Designing a minibinder against a DUF4258 domain-containing protein

The target is a bacterial DUF4258 domain-containing protein, possibly just one domain of it.

Target sequence: MKSEKINLSAHAKRVIFERNIKHKWIEDTINNPDKREPDSTDTSIEHRLKIIEEYGSRVLRVICKKNIEPTLVITTFFDRREKGKLK

Starting binder sequence: EEKEEKDEDLDDLEDELEDVFYRTIFRLKHKKEKPSPKTLLKALPKKLGDLFARYASKGQDKDEVLRIVAAKFLRFIKDVSEIFFYFFFEQ

Here is the predicted structure of the unmutated complex.
């Protein structure tokens, strides 16, 4: 298994720190999402979603830009509307 | 006991604010409008008002909710150029 680098915007780093999001959660969501959605208006942007069972099964939404290497995380947040729906 | 429940609600507020700001910034990019404090203030007030009212009605301290909303908005204004740079850099 190769370790994939993930690039974080300065904004994303701040959100991750302020919300105490584990880097493992970001990595898991990027590498093994439960759902991938192309953004409805920009195909270079993708939303990757993962159920974070160890944090109350909340759904982490990671918004990333695909046309940059390494993949860039623009921002992330727990999406309340998706809780219970991905199952 | 009630105070711990309020802290969790404030985390939810921060997550909803991030969602709203991202979606607003993305819509501005799609409409090819340049991001600025002025365009964000025009695009956001109804959604921010709805969030404030919802969290204040849950028994949260209205001043604390307002402080969080204002602080998050100011943070986004500082960050907006970086975020839009990634969108516009593909040009």

Every structure and binding outcome here comes from computational prediction, and none has been measured in the lab.

Round 1. What is the effect of the binder mutation Y86L on binding?

Prediction: Neutral. In the binder's fourth helix, Y86 rests against target S9 and L72. Leucine keeps L72, trades S9 for I74 and hydrogen bonds through its backbone to target K65. A smaller hydrophobic side chain seems adequate here, but the starting design remains the running best.

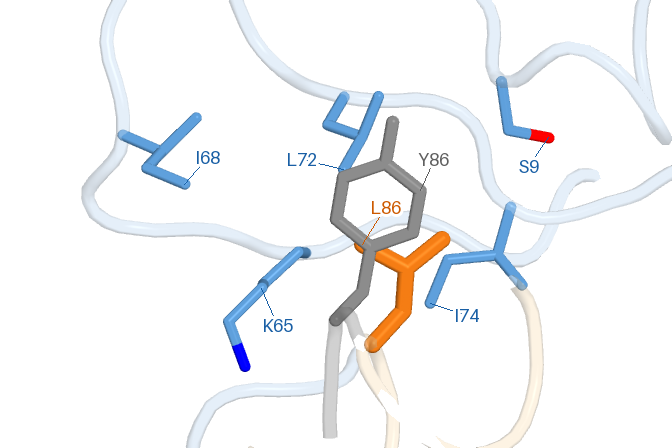
Y86L, with the old side chain in gray, the new one in orange, and target S9, K65, I68, L72 and I74 in blue. Dashes in these pictures mark polar contacts in a single prediction; the text follows the consensus of the predictions, so the two can differ.

Round 2. How does D79H affect complex formation?

Prediction: Complex formation is strongly disfavored. Binder D79, in helix 4, hydrogen bonds to target H11 and forms a salt bridge with target R14. Histidine lacks the negative charge for that bridge, which may be why the variant has no reliable placement on the target. D79 stays.

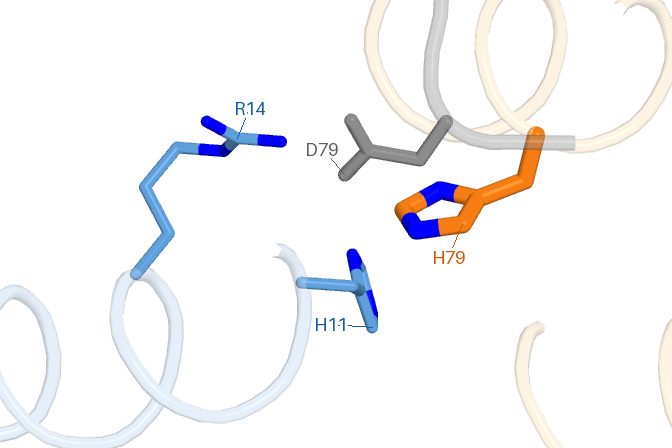
D79H laid onto the earlier design's pose, beside target H11 and R14.

Round 3. Which tag fits the variant with E18D and Y55I: better, worse or tie?

Prediction: Worse, by a wide margin. Binder E18, in helix 1, hydrogen bonds to target H11 and T75 and lies against F77, while binder Y55, in helix 3, only grazes target R80. The shorter aspartate may fail to reach its partners, but with two mutations and no dependable structure, the cause is uncertain. Both are dropped.

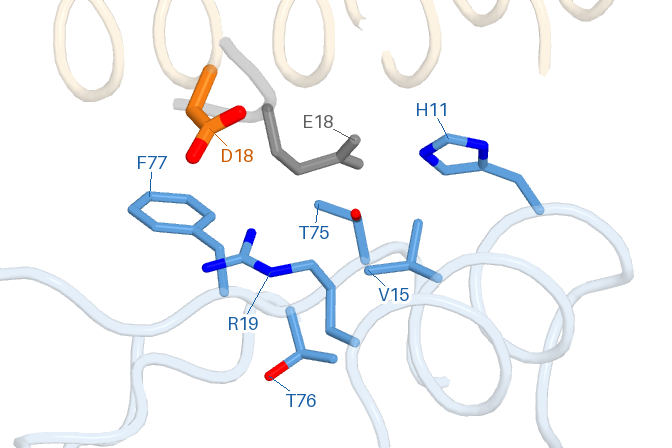
E18D among target H11, V15, R19, T75, T76 and F77.

Round 4. Would D79Q hurt the binder's grip on the target?

Prediction: Yes, it would greatly weaken binding. Glutamine can still form hydrogen bonds, yet no convincing complex emerges and the mutation is discarded. Since it is neutral and longer than aspartate, the result suggests that polarity alone does not satisfy target H11 and R14.

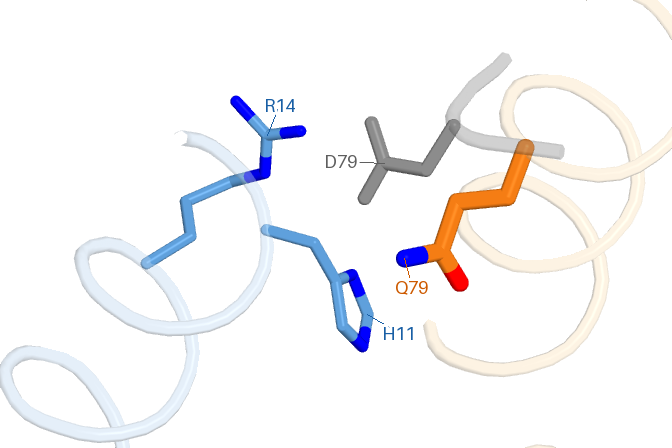
D79Q overlaid on the earlier design's pose, with target H11 and R14.

Round 5. Would Y22N with D79Y be a step backward?

Prediction: Yes, binding worsens sharply. Binder Y22, in helix 1, sits against target H47, I63 and T75 and hydrogen bonds to D39. Asparagine removes that ring, while D79Y removes the charge facing target R14. Either loss could explain why the variant cannot be placed with confidence, and neither mutation is kept.

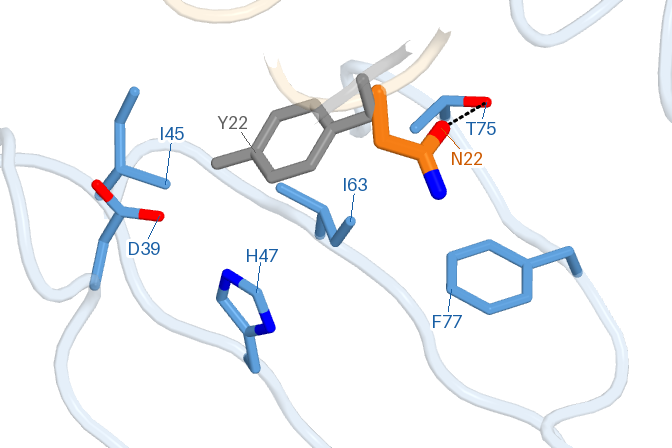
Y22N with target D39, I45, H47, I63, T75 and F77.

Round 6. Is the variant with E14F and D15E the better binder here?

Prediction: No, it is predicted to be far worse. In helix 1, binder E14 only brushes target R19, whereas D15 forms a salt bridge with it and touches target F78. Lengthening D15 might spoil that fit, or the new phenylalanine might be poorly accommodated. The modelled complex is too uncertain to tell, and the pair is dropped.

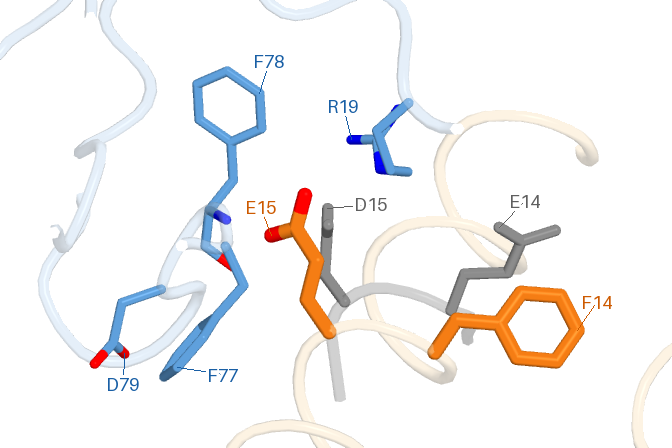
D15E and E14F laid onto the earlier design's pose, near target R19, F77, F78 and D79.

Round 7. What is the effect of D15M with F26W on binding, in brief?

Prediction: Strongly negative. Methionine touches target F77, D79 and R81 but gives up the salt bridge to R19. Farther along helix 1, binder F26 lies against target D39, T41, D42 and I45, and tryptophan retains only D42 and I45. Lost charge pairing and an oversized ring are both plausible causes. Neither mutation carries forward.

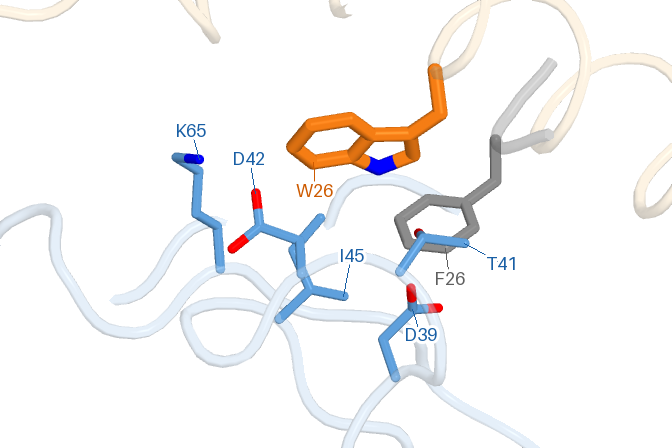
F26W beside target D39, T41, D42, I45 and K65.

Round 8. What does R23M do to complex formation?

Prediction: Complex formation is heavily disfavored. Binder R23, in helix 1, sits near the like-charged target R61, so removing its charge might look helpful. Yet the variant finds no trustworthy binding position. The contacts do not explain this result, and R23 stays.

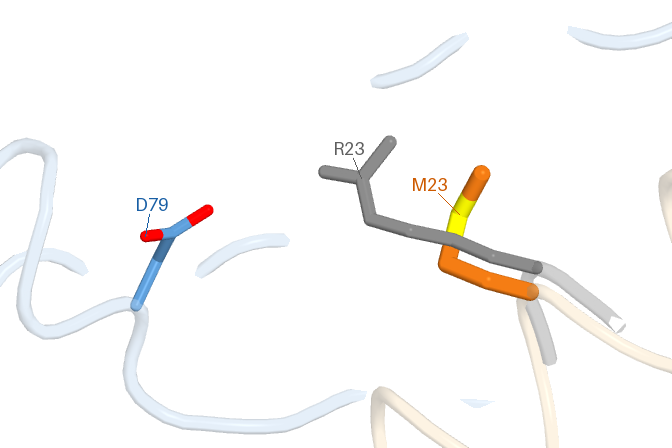
R23M overlaid on the earlier design's pose, with target D79.

Round 9. Would you tag D79H with E82N as better, worse or tie?

Prediction: Much worse. Binder E82, in helix 4, lies against target S9 and A10 and hydrogen bonds to the backbone of A10 and H11. The variant has no clear docking arrangement and is set aside. Because D79H alone is already very damaging, this says little about E82N.

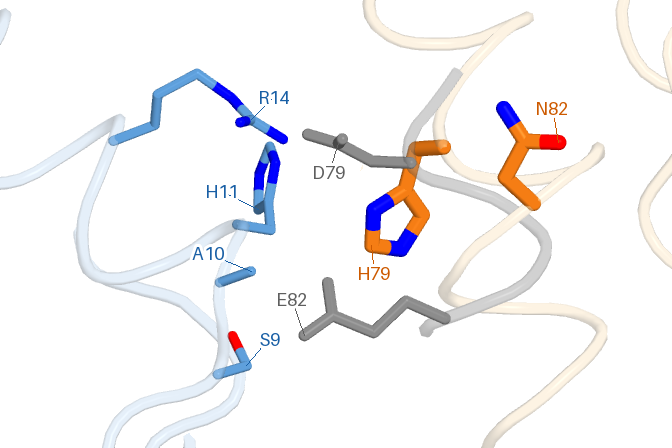
E82N and D79H laid onto the earlier design's pose, with target S9, A10, H11 and R14.

Round 10. Would E82R hurt the binder's grip?

Prediction: No, binding should hold steady. Arginine gives up the glutamate's hydrogen bonds to the target backbone and makes no lasting contact of its own. Those bonds therefore seem dispensable: a residue can touch the target without contributing much. The running best keeps E82.

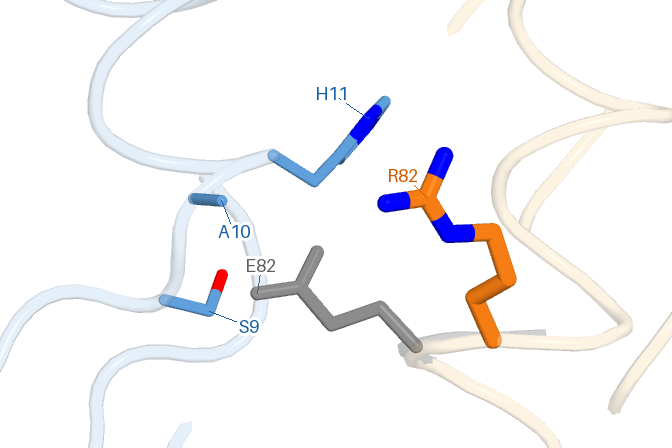
E82R near target S9, A10 and H11.

Round 11. Would D15L be a step backward for this binder?

Prediction: Yes, binding worsens greatly. Leucine branches much as aspartate does but cannot form the salt bridge to target R19, and no reliable complex results. This single mutation points to a need for the carboxylate at binder position 15, so D15 stays.

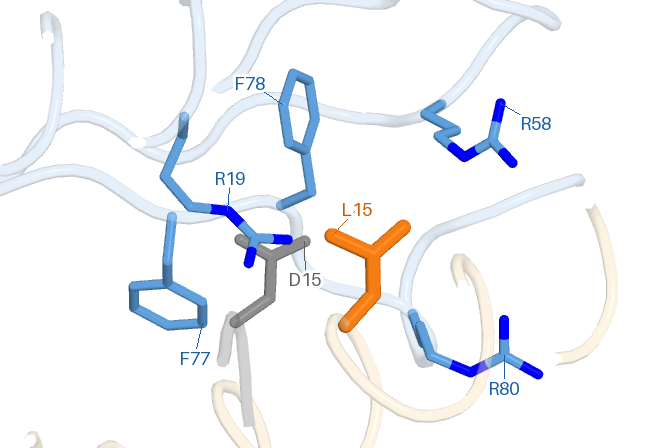
D15L with target R19, R58, F77, F78 and R80.

Round 12. Does E16F with E18D make the better binder?

Prediction: No, it is predicted to be much worse. In helix 1, E16F removes a salt bridge to target R80, and E18D shortens the side chain that reaches target H11 and T75. The binder's placement becomes uncertain, and both mutations are dropped. E18D has now appeared in two poor variants, but neither isolates it.

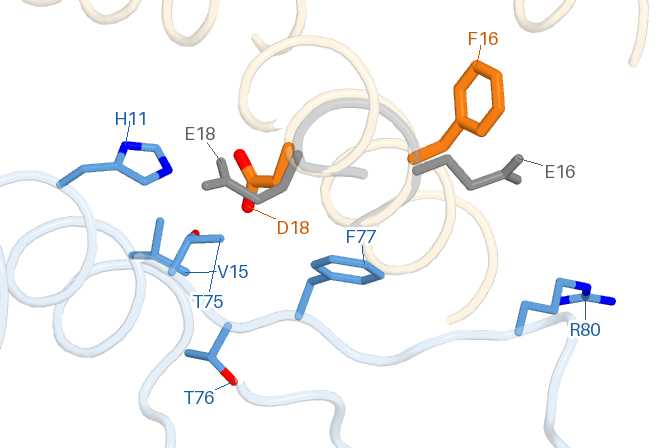
E18D and E16F with target H11, V15, T75, T76, F77 and R80.

Round 13. What is the effect of D15I with D19M on binding?

Prediction: Negative. Isoleucine loses the salt bridge to target R19 and touches F77. Binder D19, also in helix 1, lies on target F77 near the like-charged target D79, whereas methionine meets I63. The whole binder shifts, pairing its E18 with target R19 and its R23 with target D39. These new bridges apparently fall short of compensating, and the variant is not kept.

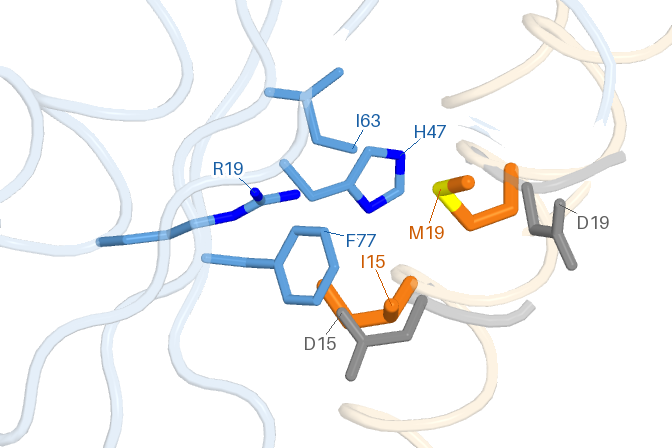
D15I and D19M, with the old binder laid onto the new pose, near target R19, H47, I63 and F77.

Round 14. How does complex formation respond to F26Y?

Prediction: It is strongly disfavored. Tyrosine adds only a hydroxyl, yet the binder loses any well-defined position on the target. The site around target D39, T41, D42 and I45 may have little room for a larger ring, a reading that also fits the variant containing F26W. F26 stays.

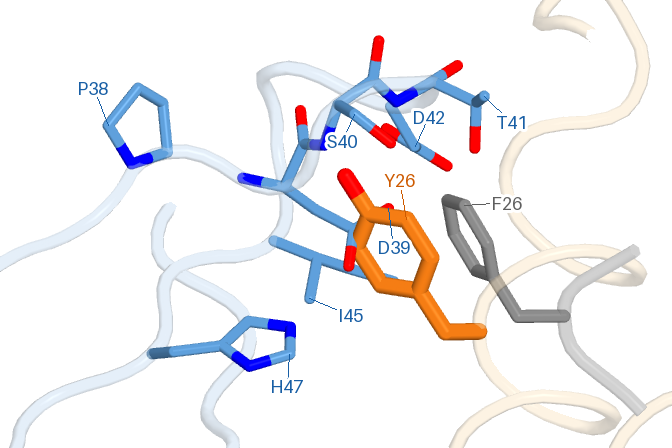
F26Y laid onto the earlier design's pose, among target P38, D39, S40, T41, D42, I45 and H47.

Round 15. Which tag fits Y22F: better, worse or tie?

Prediction: Better. Without its hydroxyl, the ring loses the hydrogen bond to target D39 and the contact with H47. It keeps target I63 and T75 and gains H11 and I74, while binder D15 picks up a hydrogen bond to the backbone of target F78. A plain aromatic ring probably settles more easily on this largely nonpolar strand surface. The Y22F design becomes the running best.

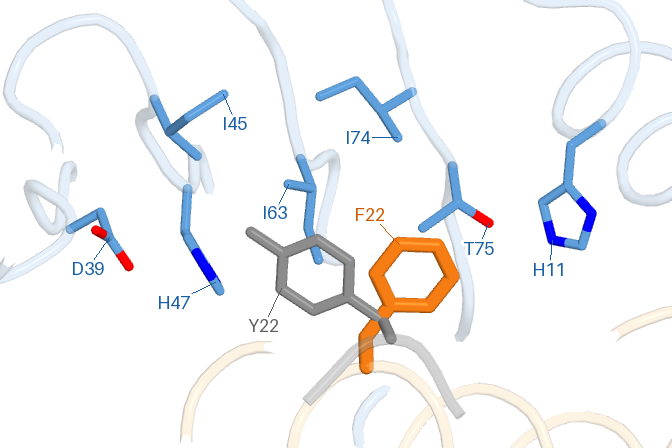
Y22F with target H11, D39, I45, H47, I63, I74 and T75.

Round 16. Would adding E18N and D19R hurt the binder's grip?

Prediction: Yes, it would weaken binding. N18 keeps the hydrogen bonds to target H11 and T75 and adds one to the backbone of T76. The new arginine lies on target F77 but comes close to the positive target R81. Salt bridges from binder D12 to target R58 and from binder E16 to target R80 also disappear. Making helix 1 less acidic probably suits this arginine-rich surface poorly, and the pair is dropped.

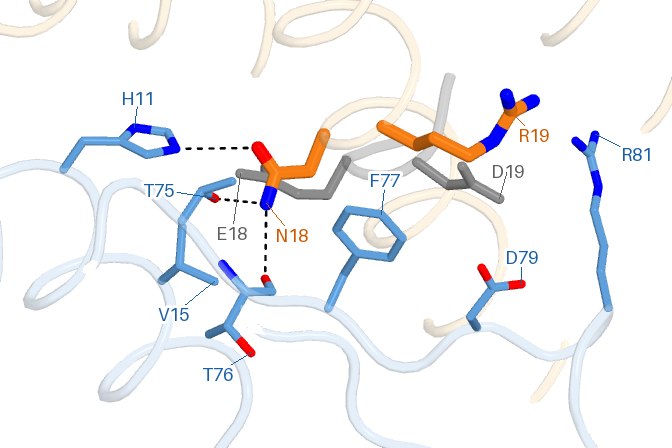
E18N and D19R with target H11, V15, T75, T76, F77, D79 and R81.

Round 17. Would E18N alone be a step backward?

Prediction: Yes, binding worsens severely. No credible complex forms, although asparagine could reach target H11 and T75 in the previous round. Glutamate's length and charge may both matter, which fits the E18D variants too. D19R appears to soften the damage from E18N, for reasons the contacts leave unclear. Binder E18 stays.

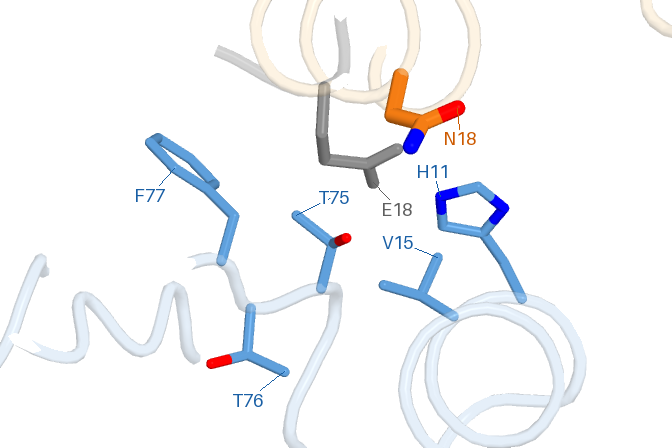
E18N beside target H11, V15, T75, T76 and F77.

Round 18. Is the variant with D11G and F89Y the better binder here?

Prediction: No, it is predicted to be comparable. Binder D11, in helix 1, forms a salt bridge with target R19, and glycine substitutes a backbone hydrogen bond. At binder position 89, in a loop, either ring only skims target K65. The D11 bridge seems replaceable, but the running best is unchanged.

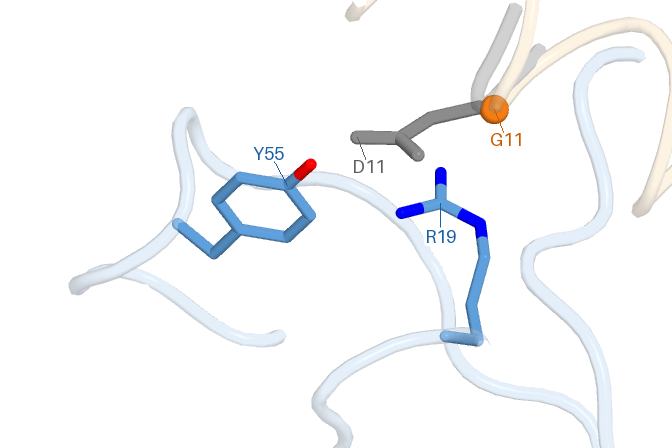
D11G near target R19 and Y55.

Round 19. What is the effect of E5K with D12E on binding?

Prediction: Positive. Both lie in helix 1, where position 5 has no persistent target contact before or after. D12 forms salt bridges with target R58 and R80, while E12 engages only R80. Elsewhere, binder F26 regains target I45, the backbone of binder F87 hydrogen bonds to target K65, and binder F22 loses target H11 and I74. The longer acid may meet R80 more comfortably, or lysine may stabilize the very acidic helix, so neither earns the credit alone. Both join the running best.

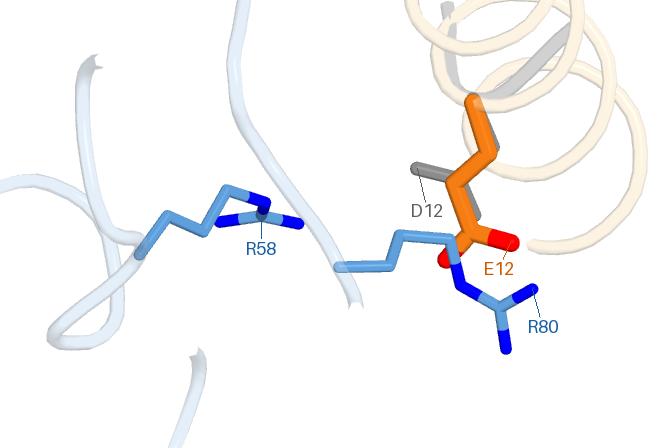
D12E with target R58 and R80.

The best design overall carries E5K, D12E and Y22F. It is predicted to bind far better than the starting design, and its interface is modelled with confidence.

Final binder sequence: EEKEKKDEDLDELEDELEDVFFRTIFRLKHKKEKPSPKTLLKALPKKLGDLFARYASKGQDKDEVLRIVAAKFLRFIKDVSEIFFYFFFEQ

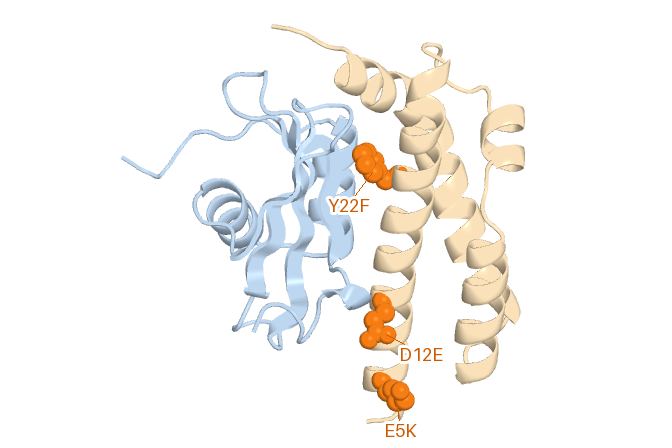
The whole final complex, with the target in pale blue, the binder in pale orange, and the side chains changed by E5K, D12E and Y22F as orange spheres.

So what does this target want from a binder? The predictions favor well-placed acids on helices 1 and 4. Single mutations support three of them: binder D15 facing target R19, binder E18 reaching target H11 and T75, and binder D79 pairing with target H11 and R14. Binder E12 and E16 both pair with target R80, though neither position is tested alone.

The predictions also favor plain phenylalanine at binder position 22, against target I63 and T75, and at position 26, against target D39 and I45. Binder R23 is worth keeping despite the positive charges nearby. Positions 11, 82, 86 and 89 look more forgiving, at least for the substitutions tried.

The changes to avoid, on these predictions, are removing the charge at binder position 15, 18, 23 or 79, adding a hydroxyl to the ring at 22 or 26, and, less certainly, changing the length of the acid at 15 or 18 or placing tryptophan at 26.